The target is a DUF2116 family Zn-ribbon domain-containing protein from Bacteroidota, possibly a single domain of it.

Target sequence: MEKVCKECGDKFAGRSDAKFCSDQCRSSFNNKENGYQSSYVRKINAVLRRNRKILSDLNTAEGTEVTASELGRKGFDFEFFTTTYTTPKGEMYQYCYDQGYIEKEPDVFVLVSMEDYD

Starting binder sequence: GLSPEEEELLRKMEITQEELEKNIDKLYEKLKKYIEENYDGDEQEERIEELYRFMKSLKSYIRYRVFVYVHNGQFEEGLNWLRRKLRIIKKLN

In silico complex, binder last:
């Protein structure tokens, strides 16, 4: 059966389930796939760093308050944070590395920082 | 441990959230079409990217709020919040 190699595009004879014309093309295709996975990890890290920078840039004074819309205009992604901290009183902070926030009431965020975060 | 009432409220929250996010997607497509009709070139691309990021951020906030309501056992409050947001977004469509 004449088939088309998924990597190089050359025609080759092979079984109906064959995808590559050679082991070299199979290895090259798989290596590109692994590179995409590493790129995805870097993209997630970039989102976390962007969130951190948004928080840091907005946190110009102690007690700074912002809204979800203000964060949204900067492209803040609320699904990505590195850790949470809940006080004994049940107050839940979210952190992107050393920059954090707490929603004291719906839509009202107070920005915080871990000054000693190593 | 959730009571039957709490399980039903959580199920309603899940359904309402799904509908809300679908309506945000519809709003995105409507606004994207407006940008495509009124801008071109690099400016069009920039405005569409900004819109996309804003709408993605809005959905992420909704997911965050749902997480908080569920974590705190505030199922009725969460359902009411989702229904209010759904009404607002539907009016913009």
């Amino acid at each position: 059966m004449e088939k088309v190699c998924k990597e190089c595009g050359d025609k080759f004879a092979g079984r109906s389930d064959a995808k590559f014309c050679s082991d070299q093309c199979r290895s090259s295709f798989n290596n590109k796939e692994n590179g995409y996975q590493s790129s995805y990890v870097r993209k997630i890290n970039a989102v976390l760093r962007r969130n951190r920078k948004i928080l840091s840039d907005l946190n110009t004074a102690e007690g700074t308050e912002v809204t979800a819309s203000e964060l949204g205009r900067k492209g803040f992604d609320f699904e990505f944070f590195t850790t949470t901290y809940t006080t004994p009183k049940g107050e839940m902070y979210q952190y992107c590395y050393d920059q954090g926030y707490i929603e004291k009431e719906p839509d009202v965020f107070v920005l915080v920082s871990m000054e000693d975060y190593d | 441990g959730l009571s039957p009432e709490e399980e039903e409220l959580l199920r309603k929250m899940e359904i309402t959230q799904e509908e809300l996010e679908k309506n945000i997607d519809k709003l995105y497509e409507k606004l994207k079409k407006y940008i495509e009709e009124n801008y071109d070139g690099d400016e069009q691309e920039e405005r569409i990217e900004e819109l996309y990021r804003f709408m993605k951020s809005l959905k992420s906030y909704i997911r965050y709020r749902v997480f908080v309501y569920v974590h705190n056992g505030q199922f009725e409050e969460g359902l009411n919040w989702l229904r209010r947001k759904l009404r607002i977004i539907k009016k913009l469509n």

All structures and effects described here are model predictions, and none has been checked by experiment.

The first variant swaps Y to F at position 61, in the binder's second helix. Y61 rests against the target's A68, F78 and F109 and hydrogen bonds to E103 and the backbone of D107. The prediction for this swap: a worse binder than the parent sequence, the best design so far. The model cannot place the variant reliably. Phenylalanine lacks only the hydroxyl, so its hydrogen bonds probably help hold the ring in position.

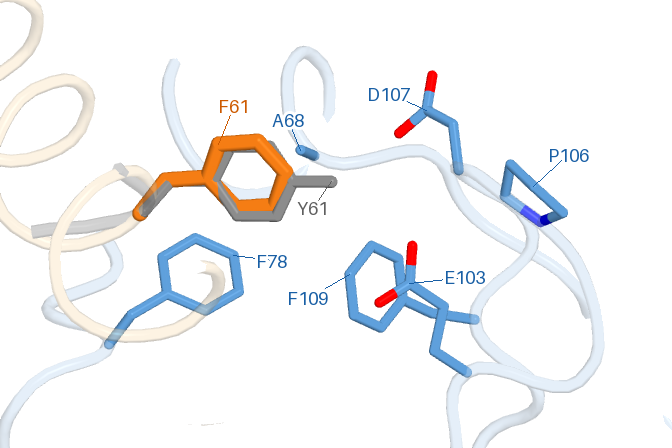
Y to F at binder position 61 near A68, F78, E103, D107 and F109, with the old side chain gray, the new one orange and target residues blue. Here and below, any dashes link polar atoms that lie close in one sampled model; only those that persist from model to model count as bonds in the text.

One helical turn along, the binder's R65 lies against the target's E103 and P106 and forms a salt bridge with E103. Carrying R to I at position 65, the binder is predicted to attach less firmly. Its position on the target becomes uncertain. A short, branched hydrocarbon cannot pair with a carboxylate, which likely explains the loss.

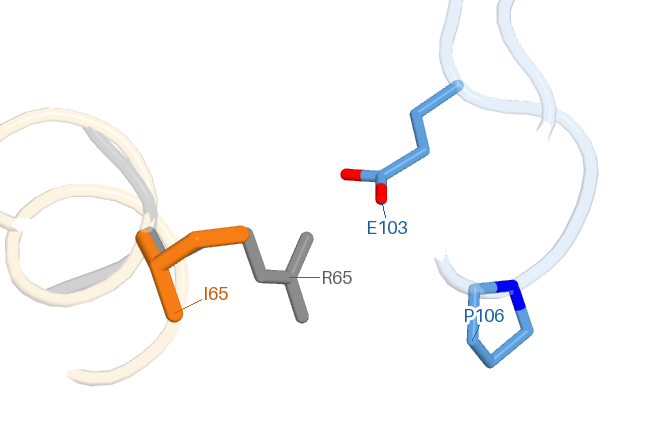
R to I at position 65, with the target's E103 and P106.

Two swaps in the second helix come together: S to A at position 57 and V to I at position 66. S57 touches the target's G72 and hydrogen bonds to the backbone of F76, while V66 makes no lasting contact. Swapping in both is expected to leave a much weaker binder, and no dependable model of the complex emerges. Alanine may give up the hydrogen bond with little in return, or isoleucine may disturb the helix's packing, but the effects cannot be separated.

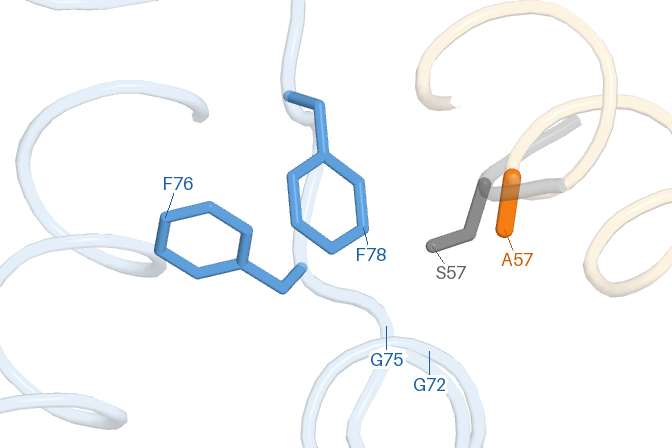
S to A at position 57, with the target's G72, F76 and F78.

The binder's S60 sits against D77 and F78 in a target loop and hydrogen bonds to the F78 backbone. In the variant with S to D at position 60, the computed bond with the target is far weaker than in the parent sequence. The binding arrangement is left unresolved. Aspartate plausibly fits this close approach poorly, and it brings a negative charge to a loop that already holds D77 and E79.

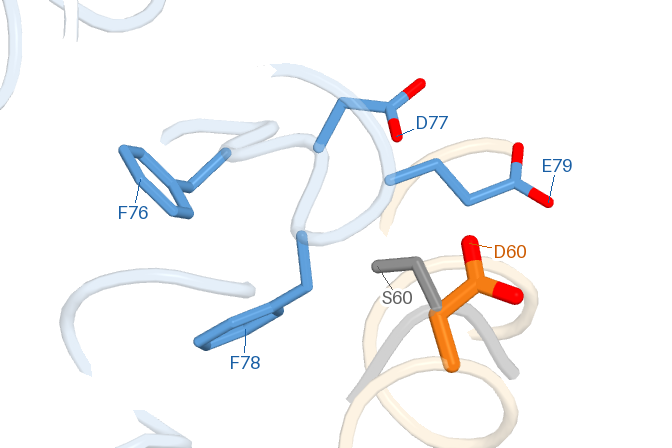
S to D at position 60, with target residues F76 through E79.

The binder's F54, also in the second helix, leans on the target's G72 and R73. F to Y at position 54: essentially no change in predicted binding. The tyrosine keeps those contacts and hydrogen bonds to the target's S69, while the binder's Y61 and H71 gain contact with E103 and M92 respectively. An exposed hydrogen bond may be worth little more than the bond to water it replaces. The parent sequence keeps F54.

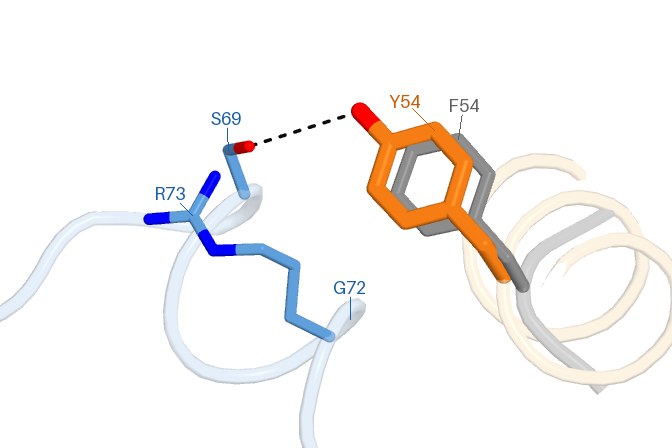
F to Y at position 54, with the target's S69, G72 and R73.

The next variant combines F to R at position 67, in the second helix, with I to E at position 88, in the third. Neither original residue consistently touches the target. With this pair, the binder is predicted to hold on more firmly, and both swaps enter the parent sequence. R67 only grazes the target's F78 and E79, and E88 stays clear. Arginine may suit the acidic loop, or replacing greasy side chains may favor the binder's fold. The contacts do not settle which swap matters.

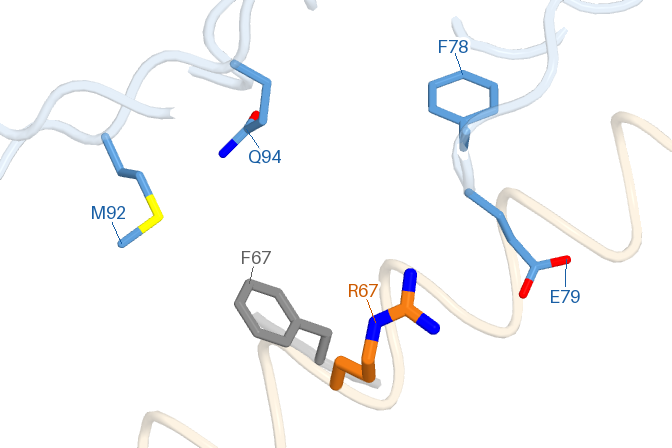
F to R at position 67, with the target's F78, E79, M92 and Q94.

Another pair in the second helix is R to L at position 67 and Y to M at position 69. R67 brushes the target's F78 and E79, and Y69 brushes P106. Swapping in these two leaves a weaker binder in the model, so neither is kept. Both new side chains lose touch with the target. The binder's Y61 also loses its hydrogen bond to the D107 backbone, and Y64 its bond to E103. Light peripheral contacts may steady the central tyrosines, though either swap could be responsible.

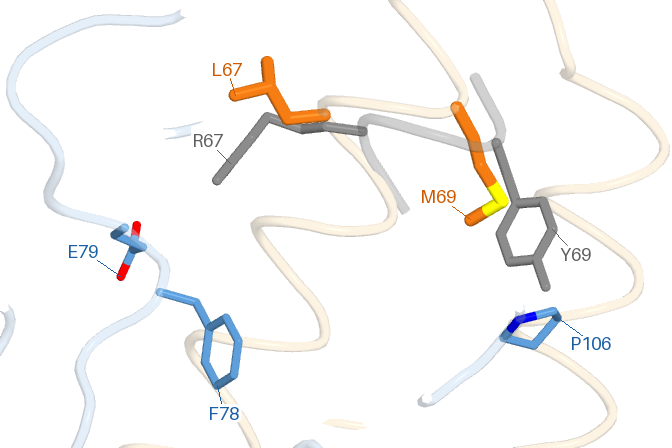
R to L at position 67 and Y to M at position 69, with the target's F78, E79 and P106.

The binder's S60 still nestles against the target's D77 and F78, bonded to the F78 backbone. With S to W at position 60, the predicted bond with the target is much weaker than the parent's. The model finds no trustworthy fit. Tryptophan is probably too large, and together with the aspartate result this suggests a tight spot suited to a small, neutral hydroxyl.

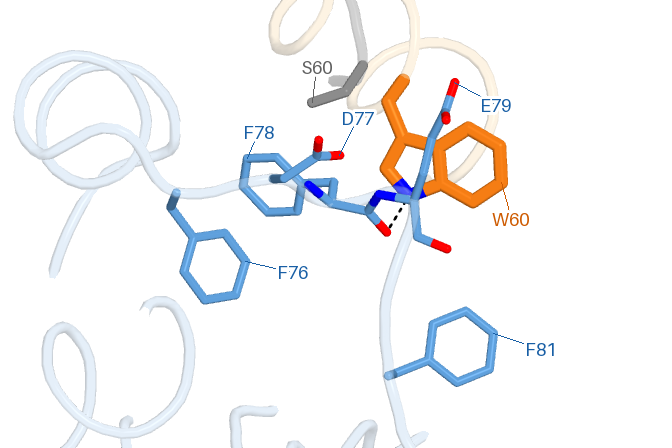
S to W at position 60, with the target's F76 through E79 and F81.

In the binder's first helix, N23 has no regular contact with the target. N to E at position 23: no real change in computed binding. The glutamate is likewise out of reach, so its charge presumably faces solvent. The parent sequence stays as it is.

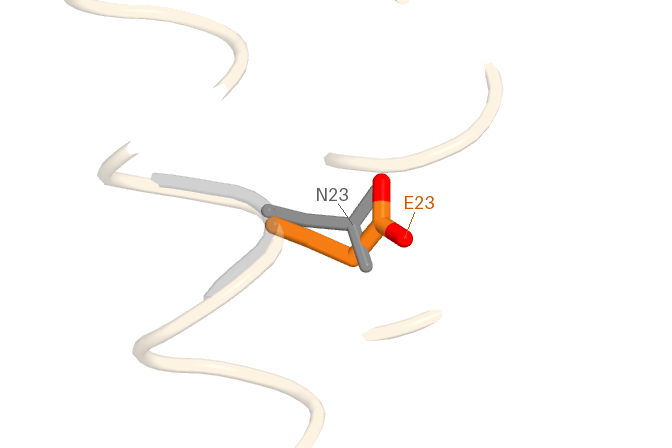
N to E at position 23, with no target residue near enough to draw.

Back in the second helix, R65 pairs with the target's E103 and touches P106. Carrying R to Q at position 65, the binder is expected to grip less firmly, and arginine stays. Glutamine hydrogen bonds to E103, but the salt bridge is gone, as are the hydrogen bonds from the binder's Y61 to the D107 backbone and from Y64 to E103. Since isoleucine also falls short, the site appears to favor arginine's charge and reach over polarity alone.

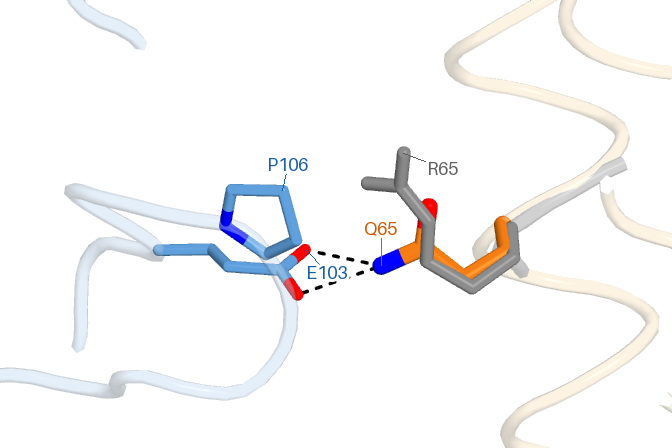
R to Q at position 65, with the target's E103 and P106.

The next variant has S to Y at position 57 and Y to Q at position 61. S57 contacts the target's G72 and the F76 backbone, while Y61 lies on A68, F78 and F109 and bonds to E103 and D107. Swapping in both is predicted to leave a far weaker binder, and neither is kept. Y57 meets G72 and F78 and hydrogen bonds to the A68 backbone, but Q61 only skims A68 and F78. The binder's R67 gains contacts with F78, F81 and Q94, whereas F54 leaves G72 and R73, and R65 no longer lies against E103. Losing the ring at 61 is a plausible cause, although this variant does not isolate it.

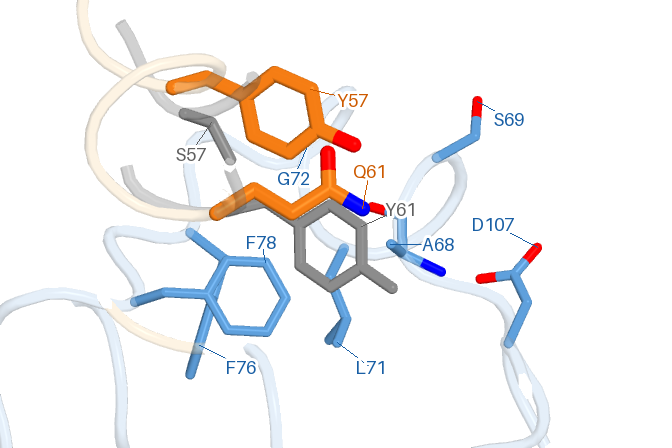
S to Y at position 57 and Y to Q at position 61, with the target's A68, G72, F78 and D107.

The binder's S57 still faces G72 on the target's helix and hydrogen bonds to the F76 backbone. In the variant with S to F at position 57, the modelled bond with the target is stronger, and it becomes the parent sequence. The ring settles against A68, L71, G72 and F78. The binder's Y64 gains contact with Y101 and a hydrogen bond to the E103 backbone, and R67 bonds to the F78 backbone. Meanwhile, F54 lets go of G72 and R73, and Y61 loses its bond to D107. Glycine's missing side chain leaves room for a ring, and covering this nonpolar patch apparently outweighs the lost contacts, including the serine's hydrogen bond.

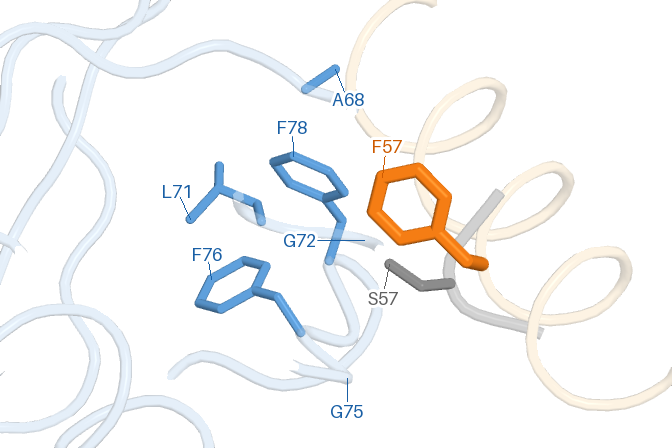
S to F at position 57, with the target's A68, L71, G72 and F78.

Further along that binder helix come Y to F at position 64 and V to T at position 68. Y64 lies among the target's F78, Q94, Y101, E103 and F109 and hydrogen bonds to the E103 backbone, while V68 lightly touches M92 and Q94. The prediction for the pair: a much worse binder, so the parent sequence stands. F64 keeps most of its neighbors but loses Q94 and the hydrogen bond, and T68 just reaches E103. The binder's F57 also parts from L71, Y61 lies less closely against E103, and H71 loses a hydrogen bond to T86. The missing hydroxyl may let the helix shift, though the threonine could contribute too.

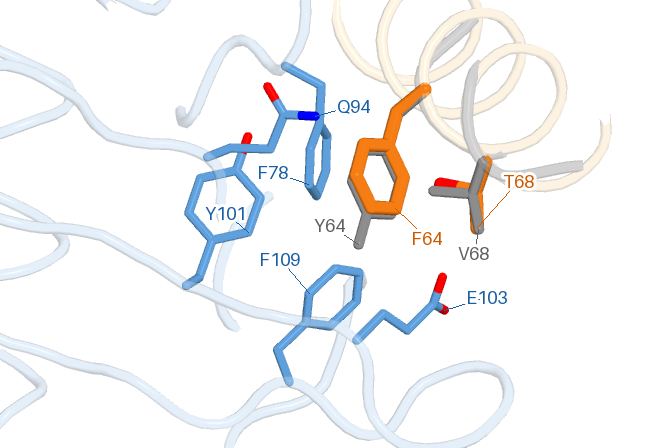
Y to F at position 64 and V to T at position 68, with the old binder overlaid on the new pose beside the target's F78, Q94, Y101, E103 and F109.

R63, in the binder's second helix, forms a salt bridge with the target's E79. Carrying R to G at position 63, the binder is predicted to attach more firmly, and the swap joins the parent sequence. The glycine makes no lasting contact with the target. The contacts do not explain the gain, especially as glycine usually destabilizes helices. Removing a long side chain might ease crowding near the binder's S60 and R67.

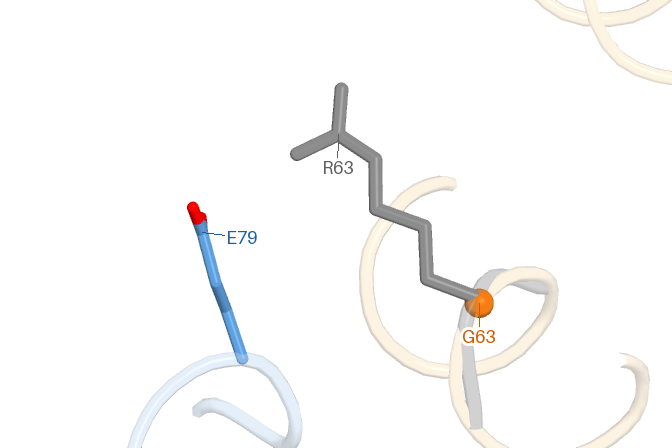
R to G at position 63, with the target's E79.

Two charge reversals follow: E to R at position 7, in the binder's first helix, and R to E at position 87, in its third. Neither original residue engages the target. Swapping in both is expected to leave about as good a binder, and they are not adopted. The new residues also stay off the interface, and the net charge is unchanged.

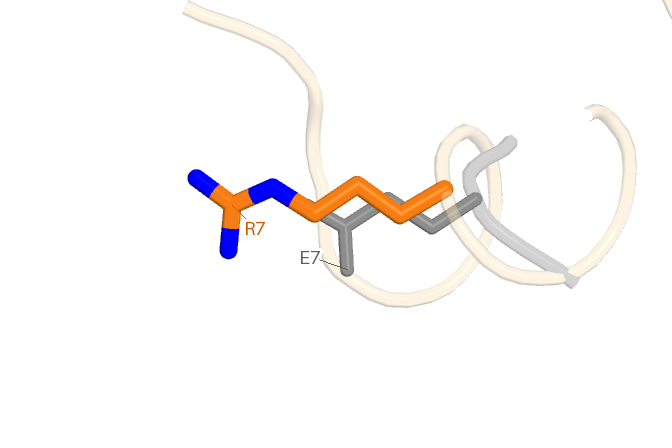
E to R at position 7, with no target residue close enough to show.

K91, near the end of the binder's third helix, has no persistent target contact. With K to S at position 91, the predicted bond is about as strong as in the parent sequence, which keeps its lysine. Serine makes no contact either, so this charge seems dispensable.

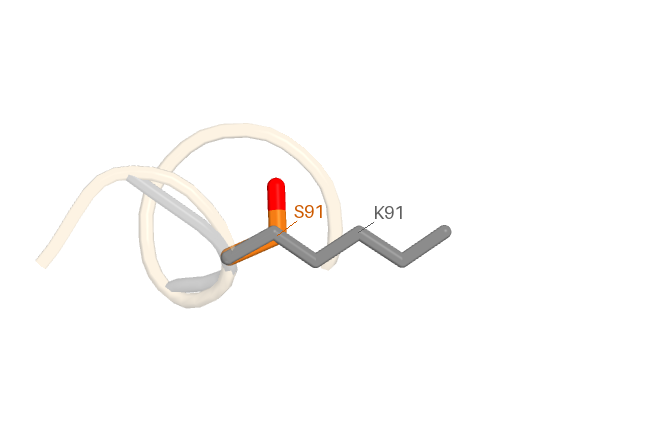
K to S at position 91, with no target residue in range.

T16, in the binder's first helix, lies away from the target. T to V at position 16: no appreciable change in modelled binding, and threonine stays. Valine has a similar shape and remains outside the interface, which likely explains the tolerance.

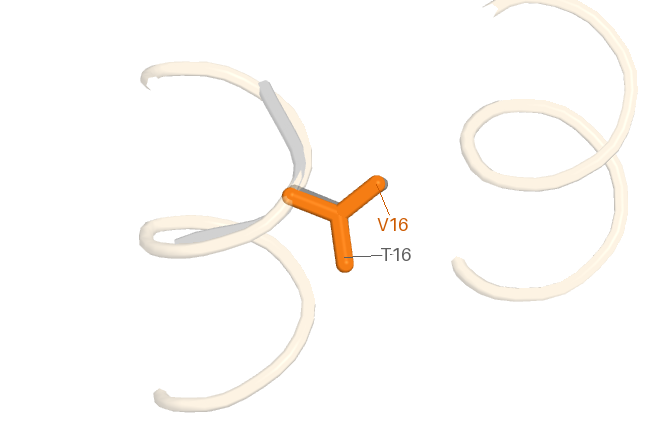
T to V at position 16, with no target residue nearby to draw.

N80, in the binder's third helix, also lacks a steady partner on the target. Carrying N to D at position 80, the binder is predicted to attach with roughly equal firmness, and the parent sequence is retained. The aspartate finds no partner either, so its charge probably goes unfelt.

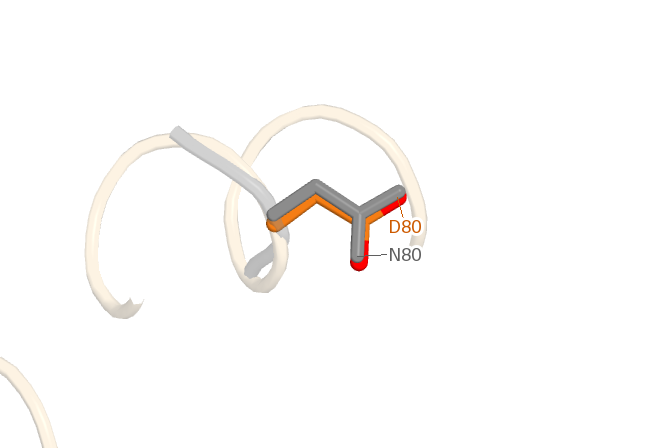
N to D at position 80, with no target residue close enough to appear.

The best design overall carries S to F at position 57, R to G at position 63, F to R at position 67 and I to E at position 88. It is predicted to bind far better than the starting sequence, and its interface is modelled with confidence.

Final binder sequence: GLSPEEEELLRKMEITQEELEKNIDKLYEKLKKYIEENYDGDEQEERIEELYRFMKFLKSYIGYRVRVYVHNGQFEEGLNWLRRKLREIKKLN

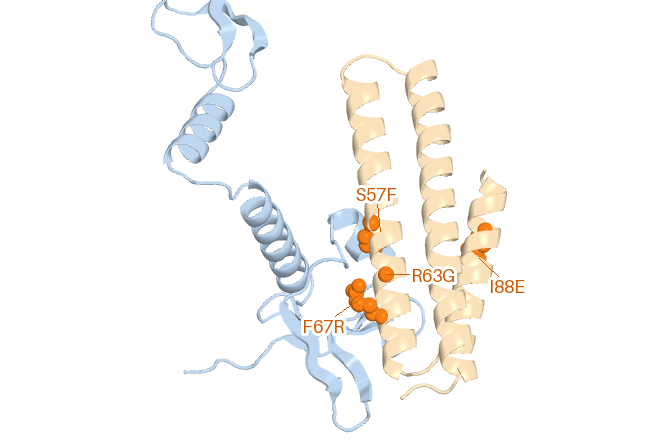
The whole final complex, with the target pale blue, the binder pale orange and the side chains that differ from the start as orange spheres.

Against this target, the predictions favor a single helix presenting aromatic rings around the target's F78, flanked by well-placed polar groups. Binder position 57 suits a phenylalanine covering A68, L71, G72 and F78. Position 60 suits a small serine bonded to the F78 backbone. Tyrosine is favored at 61 and, on less direct evidence, at 64, with rings against F78 and F109 and hydrogen bonds to E103. Arginine at 65 supplies the salt bridge to E103. At the edge, the binder's R67 reaches the F78 backbone, F81 and Q94, and its H71 meets T86 and M92, though neither is tested alone.

The predictions argue against bulk or negative charge at 60, removing the tyrosine hydroxyls, and neutral replacements at 65. Glycine is preferred to arginine at 63 despite the lost salt bridge, and the extra hydrogen bond at 54 brings no clear gain. Swaps confined to the first and third helices make little predicted difference.